Designing a nanobody against a Bacillaceae site-specific integrase

The target is a site-specific integrase from Bacillaceae, possibly a single domain of it: MRNATRLPISFSIAIFTGMRQGEILGLRWKDIDFENNRIFIRQTLSERGELKYGAKNKTSIRTIHIPKILVEELRTHRKFVKYEKEKAGDKYTDLDLLLLSKYGKPLVSRSR

The starting nanobody, numbered sequentially along its chain, is: EVQLVESGGGLVQAGGSLRLSCVASGITGGLDAMAWYRQPPGNERDWVATIYRDIIAYADSVKGRFTVSRDNAKNTLYLQMNSLEPEDTATYYCWDALRGIWGQGTLVTVSS

Backbone model:
């Protein structure tokens, strides 16, 4: 049964961190400490598609340690994101996000 | 409405065993992405074990002593805890990462 054991990266982050959806969708590569296996939770994506930074909301800035299995999945995902950025060229908007829609935009159901 | 209810916690002497249960109600589609967390007194909630599809992973501190499993016919997630140590004292929570919900927790106290 190949592939039945793989989840989208968003689910892997959720299951190994307990992070809320908005925290996951707002997560940036700069928020990941690959040397010390940590995530710094500093930014969220609102339901309206706005990136919100800061400690003044109910989701305080915090640091969590993450298991090696998630670290390795994040490294693999980073290679995928780099490949997508290279293929998209000038169309790519680099917001430093882990979870992206087409051309680097936030992964959210955005109405105009 | 989906709910997770943990049970099976209690007082046990070091070296003993306990089996925790997490019963999910109000769900359809099974328990695909589930985890156990624990919160020691005065500390942050820590990841313990994950079961998603066919992948099972454990925190280093519990490997070889704890076993996570599930029974989808009963919508129940289990944590078998053997060779318990005082450091295992915590409130144990189940986490449904697919649905984004936590149980209320069950207290495990391990006396020396």
């Amino acid at each position: 049964m190949r592939n039945a054991t793989r989840l989208p990266i968003s689910f892997s982050i959720a299951i190994f961190t307990g992070m809320r959806q908005g925290e996951i969708l707002g997560l940036r590569w700069k928020d990941i400490d690959f040397e010390n296996n940590r995530i710094f939770i500093r930014q969220t994506l609102s339901e309206r598609g706005e990136l919100k930074y800061g400690a003044k909301n109910k989701t305080s800035i915090r640091t969590i340690h993450i298991p090696k299995i998630l670290v390795e999945e994040l490294r693999t995902h980073r290679k995928f994101v780099k490949y997508e950025k290279e293929k998209a060229g000038d169309k790519y908007t680099d917001l430093d996000l882990l979870l992206l829609s087409k051309y680097g935009k936030p992964l959210v159901s955005r109405s105009r | 409405e989906v709910q997770l209810v943990e049970s099976g916690g209690g007082l046990v002497q070091a070296g003993g065993s306990l089996r925790l249960s997490c019963v999910a109600s109000g769900i359809t589609g099974g328990l695909d992405a589930m985890a156990w967390y624990r919160q020691p007194p005065g500390n942050e909630r820590d990841w313990v074990a994950t079961i998603y599809r066919d992948i099972i992973a454990y925190a280093d501190s519990v490997k070889g002593r704890f076993t996570v499993s599930r029974d989808n016919a009963k919508n129940t997630l289990y944590l078998q805890m053997n060779s318990l140590e005082p450091e295992d004292t915590a409130t144990y929570y189940c986490w449904d990462a697919l649905r984004g919900i936590w149980g209320q927790g069950t207290l495990v106290t391990v006396s020396s």

All structures and binding outcomes here are model predictions, not measurements.

With the starting nanobody as parent, what do M34Y, Y52S and W95F do? The binder's M34 (CDR1) and Y52 (CDR2) graze target I15, while W95 (CDR3) packs on target G18 and hydrogen-bonds to the backbone of A14. The predicted effect is about neutral, so the parent stays. F95 keeps the packing but, lacking an indole NH, loses the hydrogen bond. Y34 and S52 make only light contacts.

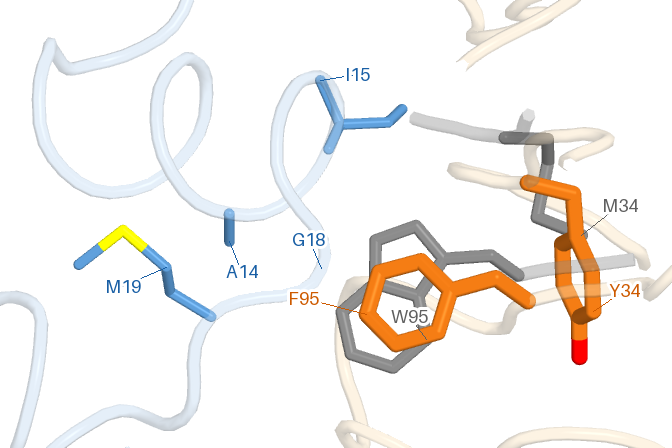
W95F and M34Y beside target A14, I15, G18 and M19, with old side chains gray, new ones orange and target residues blue. Throughout, dashed lines are the polar contacts of just the one model drawn; the text follows the consensus of the predictions, so the two can differ.

What about I55F, A57N and L98Q? In CDR2, I55 has no steady contact and A57 brushes target F16, while L98 in CDR3 rests on target F11. This design is far less likely to bind, by the model, and is dropped. It has no reliable pose, so contacts cannot explain the result.

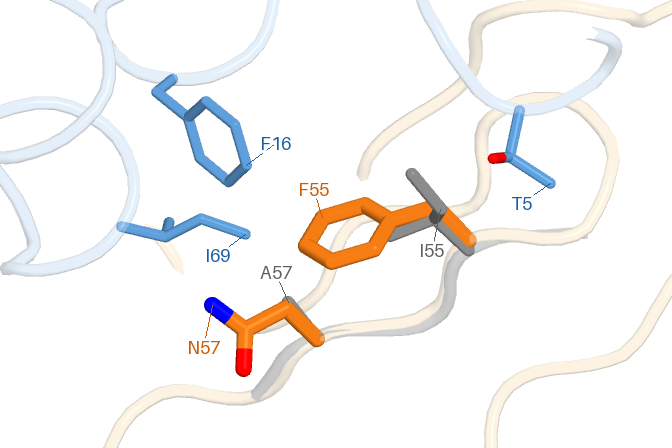
I55F and A57N, overlaid on the parent's pose, near target T5, F16 and I69.

Suppose L98Q, at the same contact with target F11, is paired with I55L instead? The predicted effect is negative, and the parent stays. Again the model cannot place the binder confidently. L98Q is common to both designs, but neither tests it alone.

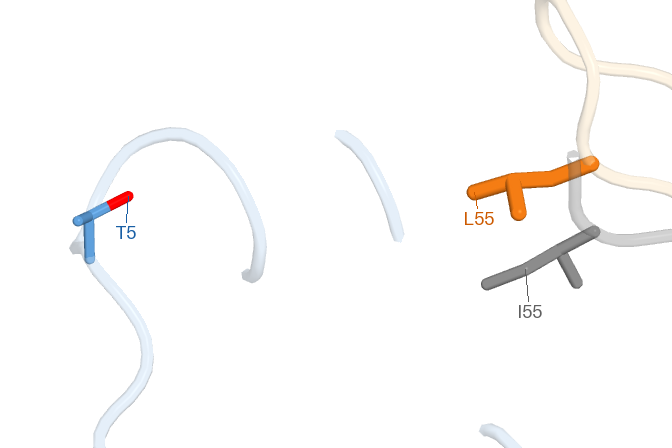
I55L near target T5.

How does W95F fare with Y52L, given that W95 holds target A14 and G18 and Y52 only grazes I15? The pair is expected to reduce affinity greatly and is discarded, with no dependable pose to inspect. Since W95F was tolerated alongside other replacements, its effect may depend on its company.

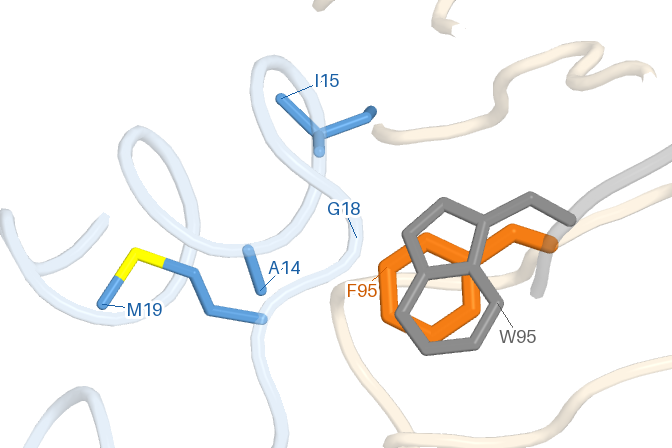
W95F beside target A14, I15, G18 and M19.

Can D32I in CDR1 and G100F in CDR3 matter, when neither original residue steadily touches the target? The predicted effect is positive, and this design becomes the parent. I32 still makes no steady contact, but F100 packs on target A14, R20, Q21 and I24. Its ring probably buries nonpolar surface that glycine left open, including the carbon stems of arginine and glutamine, though the replacements are not tested separately.

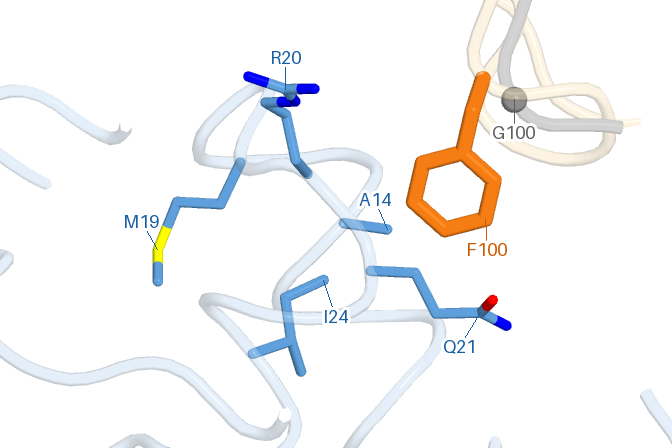
G100F among target A14, M19, R20, Q21 and I24.

What follows from M34L, Y52F and L98Q? In this parent, M34 skims target I15, Y52 lies on L7 and F11, and L98 meets F11. The design is more likely to bind, by the model, and all three replacements carry forward. F52 adds target I15 to its contacts, binder I55 now reaches L7, Q98 stays on F11, and L34 has no steady contact. A ring without a hydroxyl may suit this hydrophobic patch. L98Q, for its part, is not harmful in every setting.

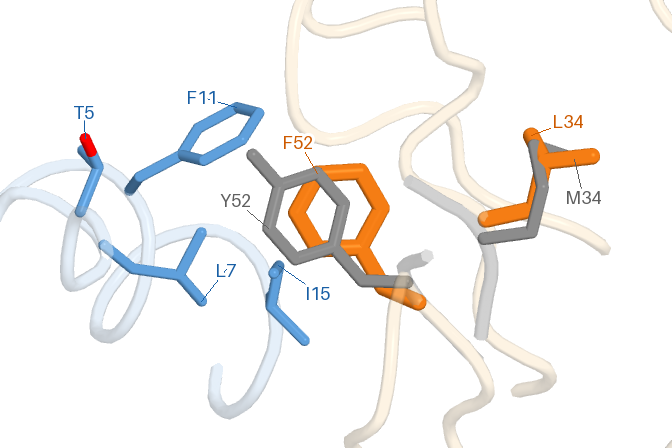
Y52F and M34L with target T5, L7, F11 and I15.

What happens with A33Y and T50E, where A33 (CDR1) packs on target F11 and T50 (CDR2) on I15? The predicted effect is strongly negative, and the parent is kept. No convincing pose emerges. A bulky ring or a charge might fit poorly against these nonpolar residues, but that is conjecture.

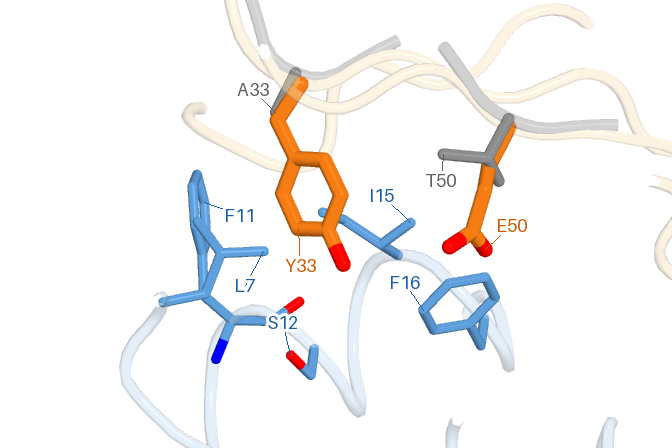
A33Y and T50E, overlaid on the parent's pose, near target L7, F11, S12, I15 and F16.

How about T50L, R53N and A57K, all in CDR2? T50 rests on target I15, R53 packs on L7 and hydrogen-bonds to the backbone of T5, and A57 brushes F16. The set is expected to reduce affinity sharply and is not kept. L50 covers target I15 and F16, K57 meets I69 and F52 gains P8, but N53 loses the arginine's contacts. That loss may outweigh the added packing, or the lysine may be unwelcome near target R6.

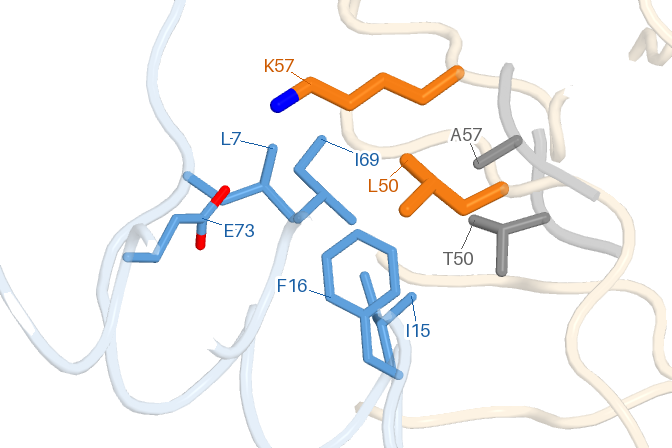
T50L and A57K with target L7, I15, F16, I69 and E73.

And T50N with F52R, replacing contacts with target I15 and with L7, F11 and I15, respectively? Predicted affinity hardly changes, so the parent remains. R52 packs on target L7, I15 and F16, hydrogen-bonds to S12 and forms a salt bridge with E73. N50 packs on I15 and F16, and binder A57 also settles on F16. These gains may be offset as position 52 leaves target F11 and binder I55 leaves L7.

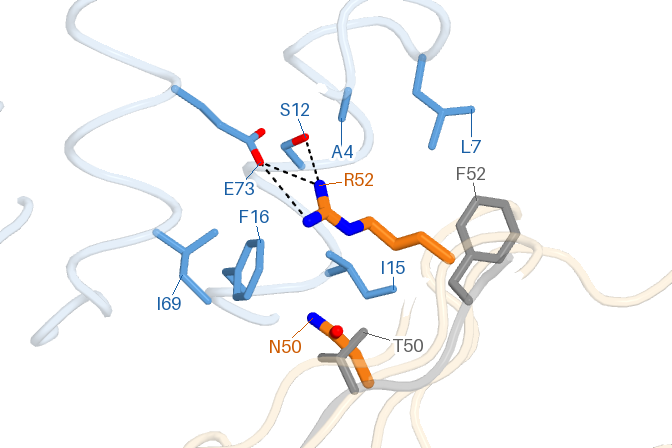
F52R and T50N with target A4, L7, S12, I15, F16, I69 and E73.

What if F52Y restores the hydroxyl on the ring facing target L7, F11 and I15, while Q98N shortens the side chain on F11? The design is about as likely to bind, by the model, and the parent stands. Y52 gives up target I15, and N98 only skims F11. These contacts seem to have some slack, which cautions against crediting the earlier gain to Y52F alone.

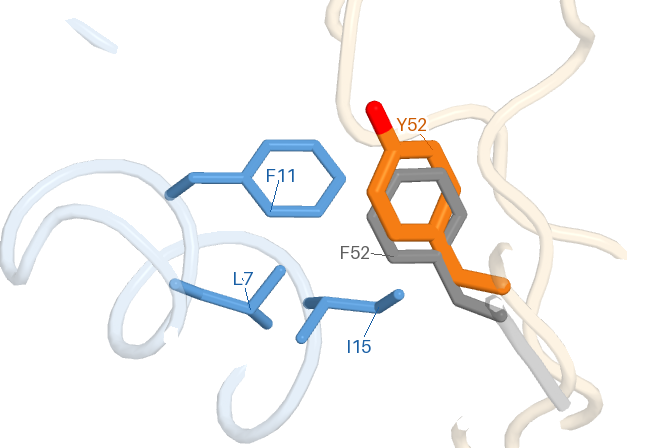
F52Y beside target L7, F11 and I15.

Where do T50S and A57D lead, with T50 packed on target I15 and A57 grazing F16? They are expected to enhance affinity, and this design is the new parent. D57 forms a salt bridge with target R6 and packs on F16 and I69. S50 lightly touches I15 and F16, and F52 gains P8. Charge pairing is a plausible cause, although the smaller serine may also help the loop settle.

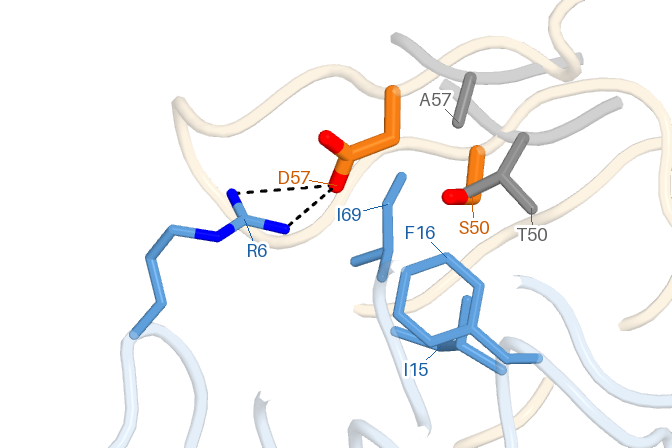
A57D and T50S with target R6, I15, F16 and I69.

What comes of I55Y and D57I, when I55 lies on target L7 and D57 engages R6, F16 and I69? The predicted effect is strongly negative, so neither is retained. Y55 has no steady contact, and I57 keeps only target F16. Binder F52 also leaves P8, and Q98 leaves F11. Isoleucine cannot pair with arginine, which probably contributes.

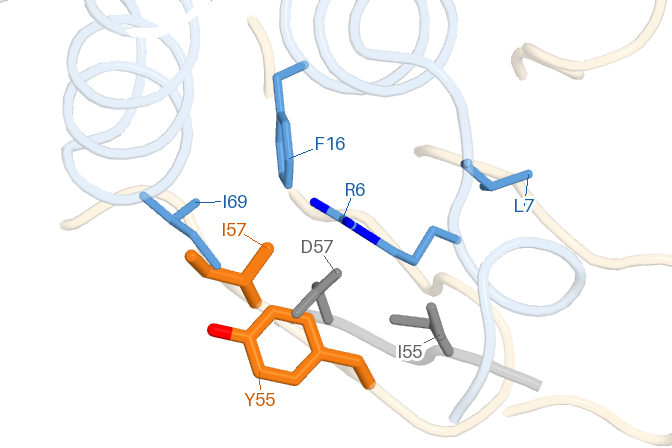
D57I and I55Y near target R6, L7, F16 and I69.

How do I32V, S50G and Q98R fare? I32 brushes target F11, S50 brushes I15 and F16, and Q98 packs on F11 while its backbone hydrogen-bonds to R112. The design is much less likely to bind, by the model, and the parent stays. R98 keeps target F11 but not the hydrogen bond, V32 drifts out of contact, and G50 grazes only I15. Binder A33 loses F11, and D57 loses R6 and F16, suggesting a shift across the interface.

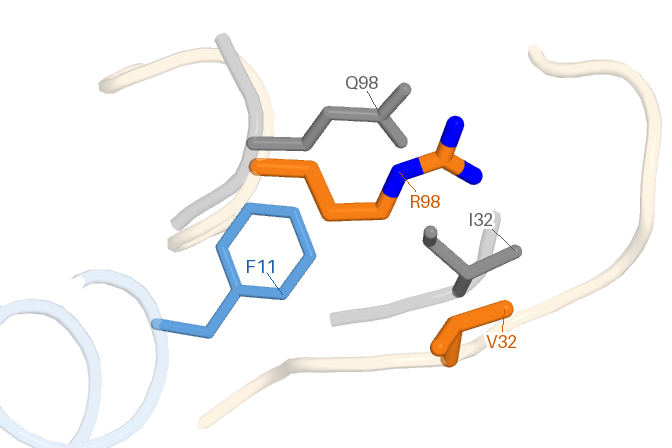
Q98R and I32V near target F11.

What of F52L, I55R and F100W? F52 covers target L7, P8, F11 and I15, I55 meets L7, and F100 spans A14, R20, Q21, I24 and R112. Together they are expected to reduce affinity greatly and are set aside. L52 packs only on target L7 and S12, and W100 misses R112. R55 pairs with target E73 and small packing gains appear elsewhere, but D57 loses R6 and A33 loses F11. The new salt bridge apparently cannot make up for these losses.

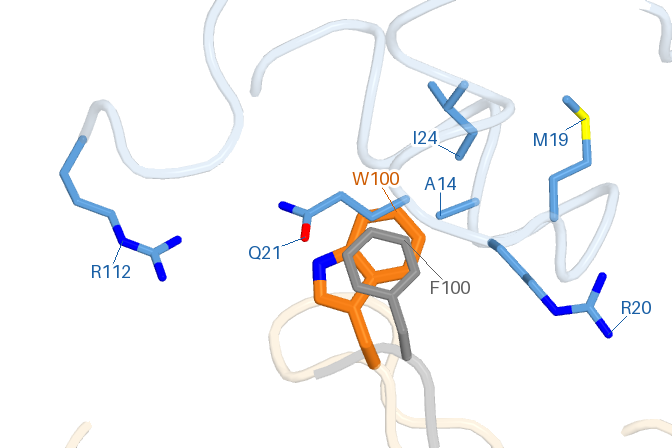
F100W among target A14, M19, R20, Q21, I24 and R112.

What do S50K and W95Y do, where S50 skims target I15 and F16 and W95 holds A14 and G18? The predicted effect is heavily negative, leaving the parent in place. With no trustworthy pose, the cause is open, though this result and the one with T50E hint that position 50 dislikes long, charged side chains.

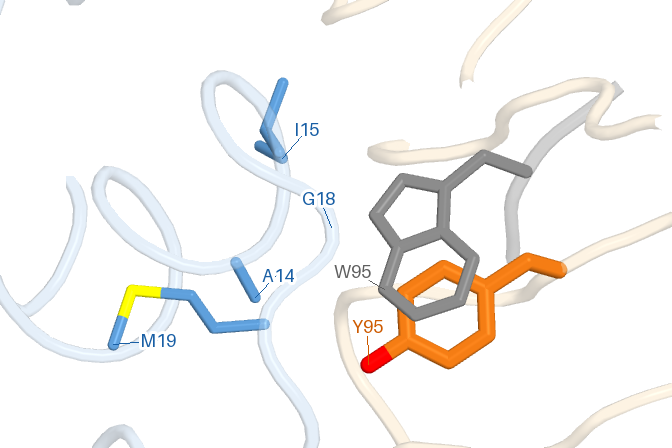
W95Y beside target A14, I15, G18 and M19.

And A33M, F52I and I55Q? A33 packs on target F11 and I15, F52 on L7, P8, F11 and I15, and I55 on L7. This design is less likely to bind, by the model, and is not adopted. M33 keeps only target F11, I52 keeps L7 and I15, and Q55 has no steady contact. Binder A35 and S50 now pack on I15, but D57 loses R6 and Q98 loses F11. Thinner coverage of the hydrophobic patch and the broken salt bridge may both contribute.

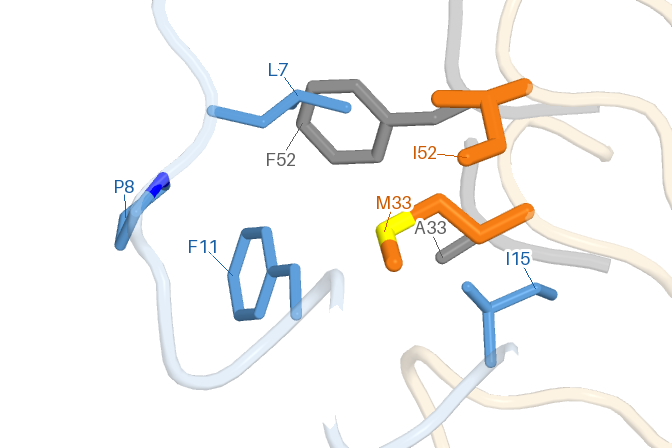
F52I and A33M with target L7, P8, F11 and I15.

The best design overall carries D32I, M34L, T50S, Y52F, A57D, L98Q and G100F. It is far more likely to bind than the start, by the model, and its predicted interface is confident. Its sequence is: EVQLVESGGGLVQAGGSLRLSCVASGITGGLIALAWYRQPPGNERDWVASIFRDIIDYADSVKGRFTVSRDNAKNTLYLQMNSLEPEDTATYYCWDAQRFIWGQGTLVTVSS

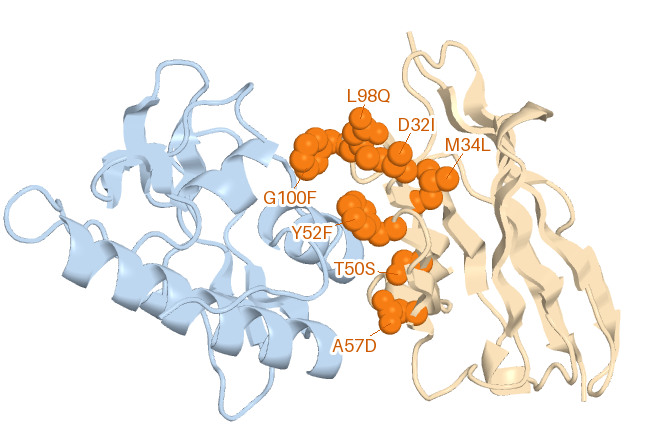
The final complex, with the target pale blue, the binder pale orange and side chains that differ from the start as orange spheres.

Against this target, the predictions favor covering the helical residues F11, A14, I15 and F16 and nearby loop residues L7 and P8 with mostly nonpolar side chains. On the binder, that means alanines at 33 and 97, isoleucine at 55 and an aromatic ring at 52, although arginine there is tolerated alongside T50N. Glutamine at 98 is enough to meet target F11. The predictions also favor phenylalanine at 100, against target A14, R20, Q21 and I24, and aspartate at 57, opposite target R6.

The favored design keeps its original aromatic contacts too. Binder Y37 hydrogen-bonds to the target backbone at I15, T17 and G18, and W95 to that of A14, while W47 packs on F16 and P67, and W102 on G18. The predictions argue against long, charged residues at binder position 50, against giving up R53 or I55, and against changes that break the salt bridge to target R6. Because replacements always come in groups, these preferences remain inferences.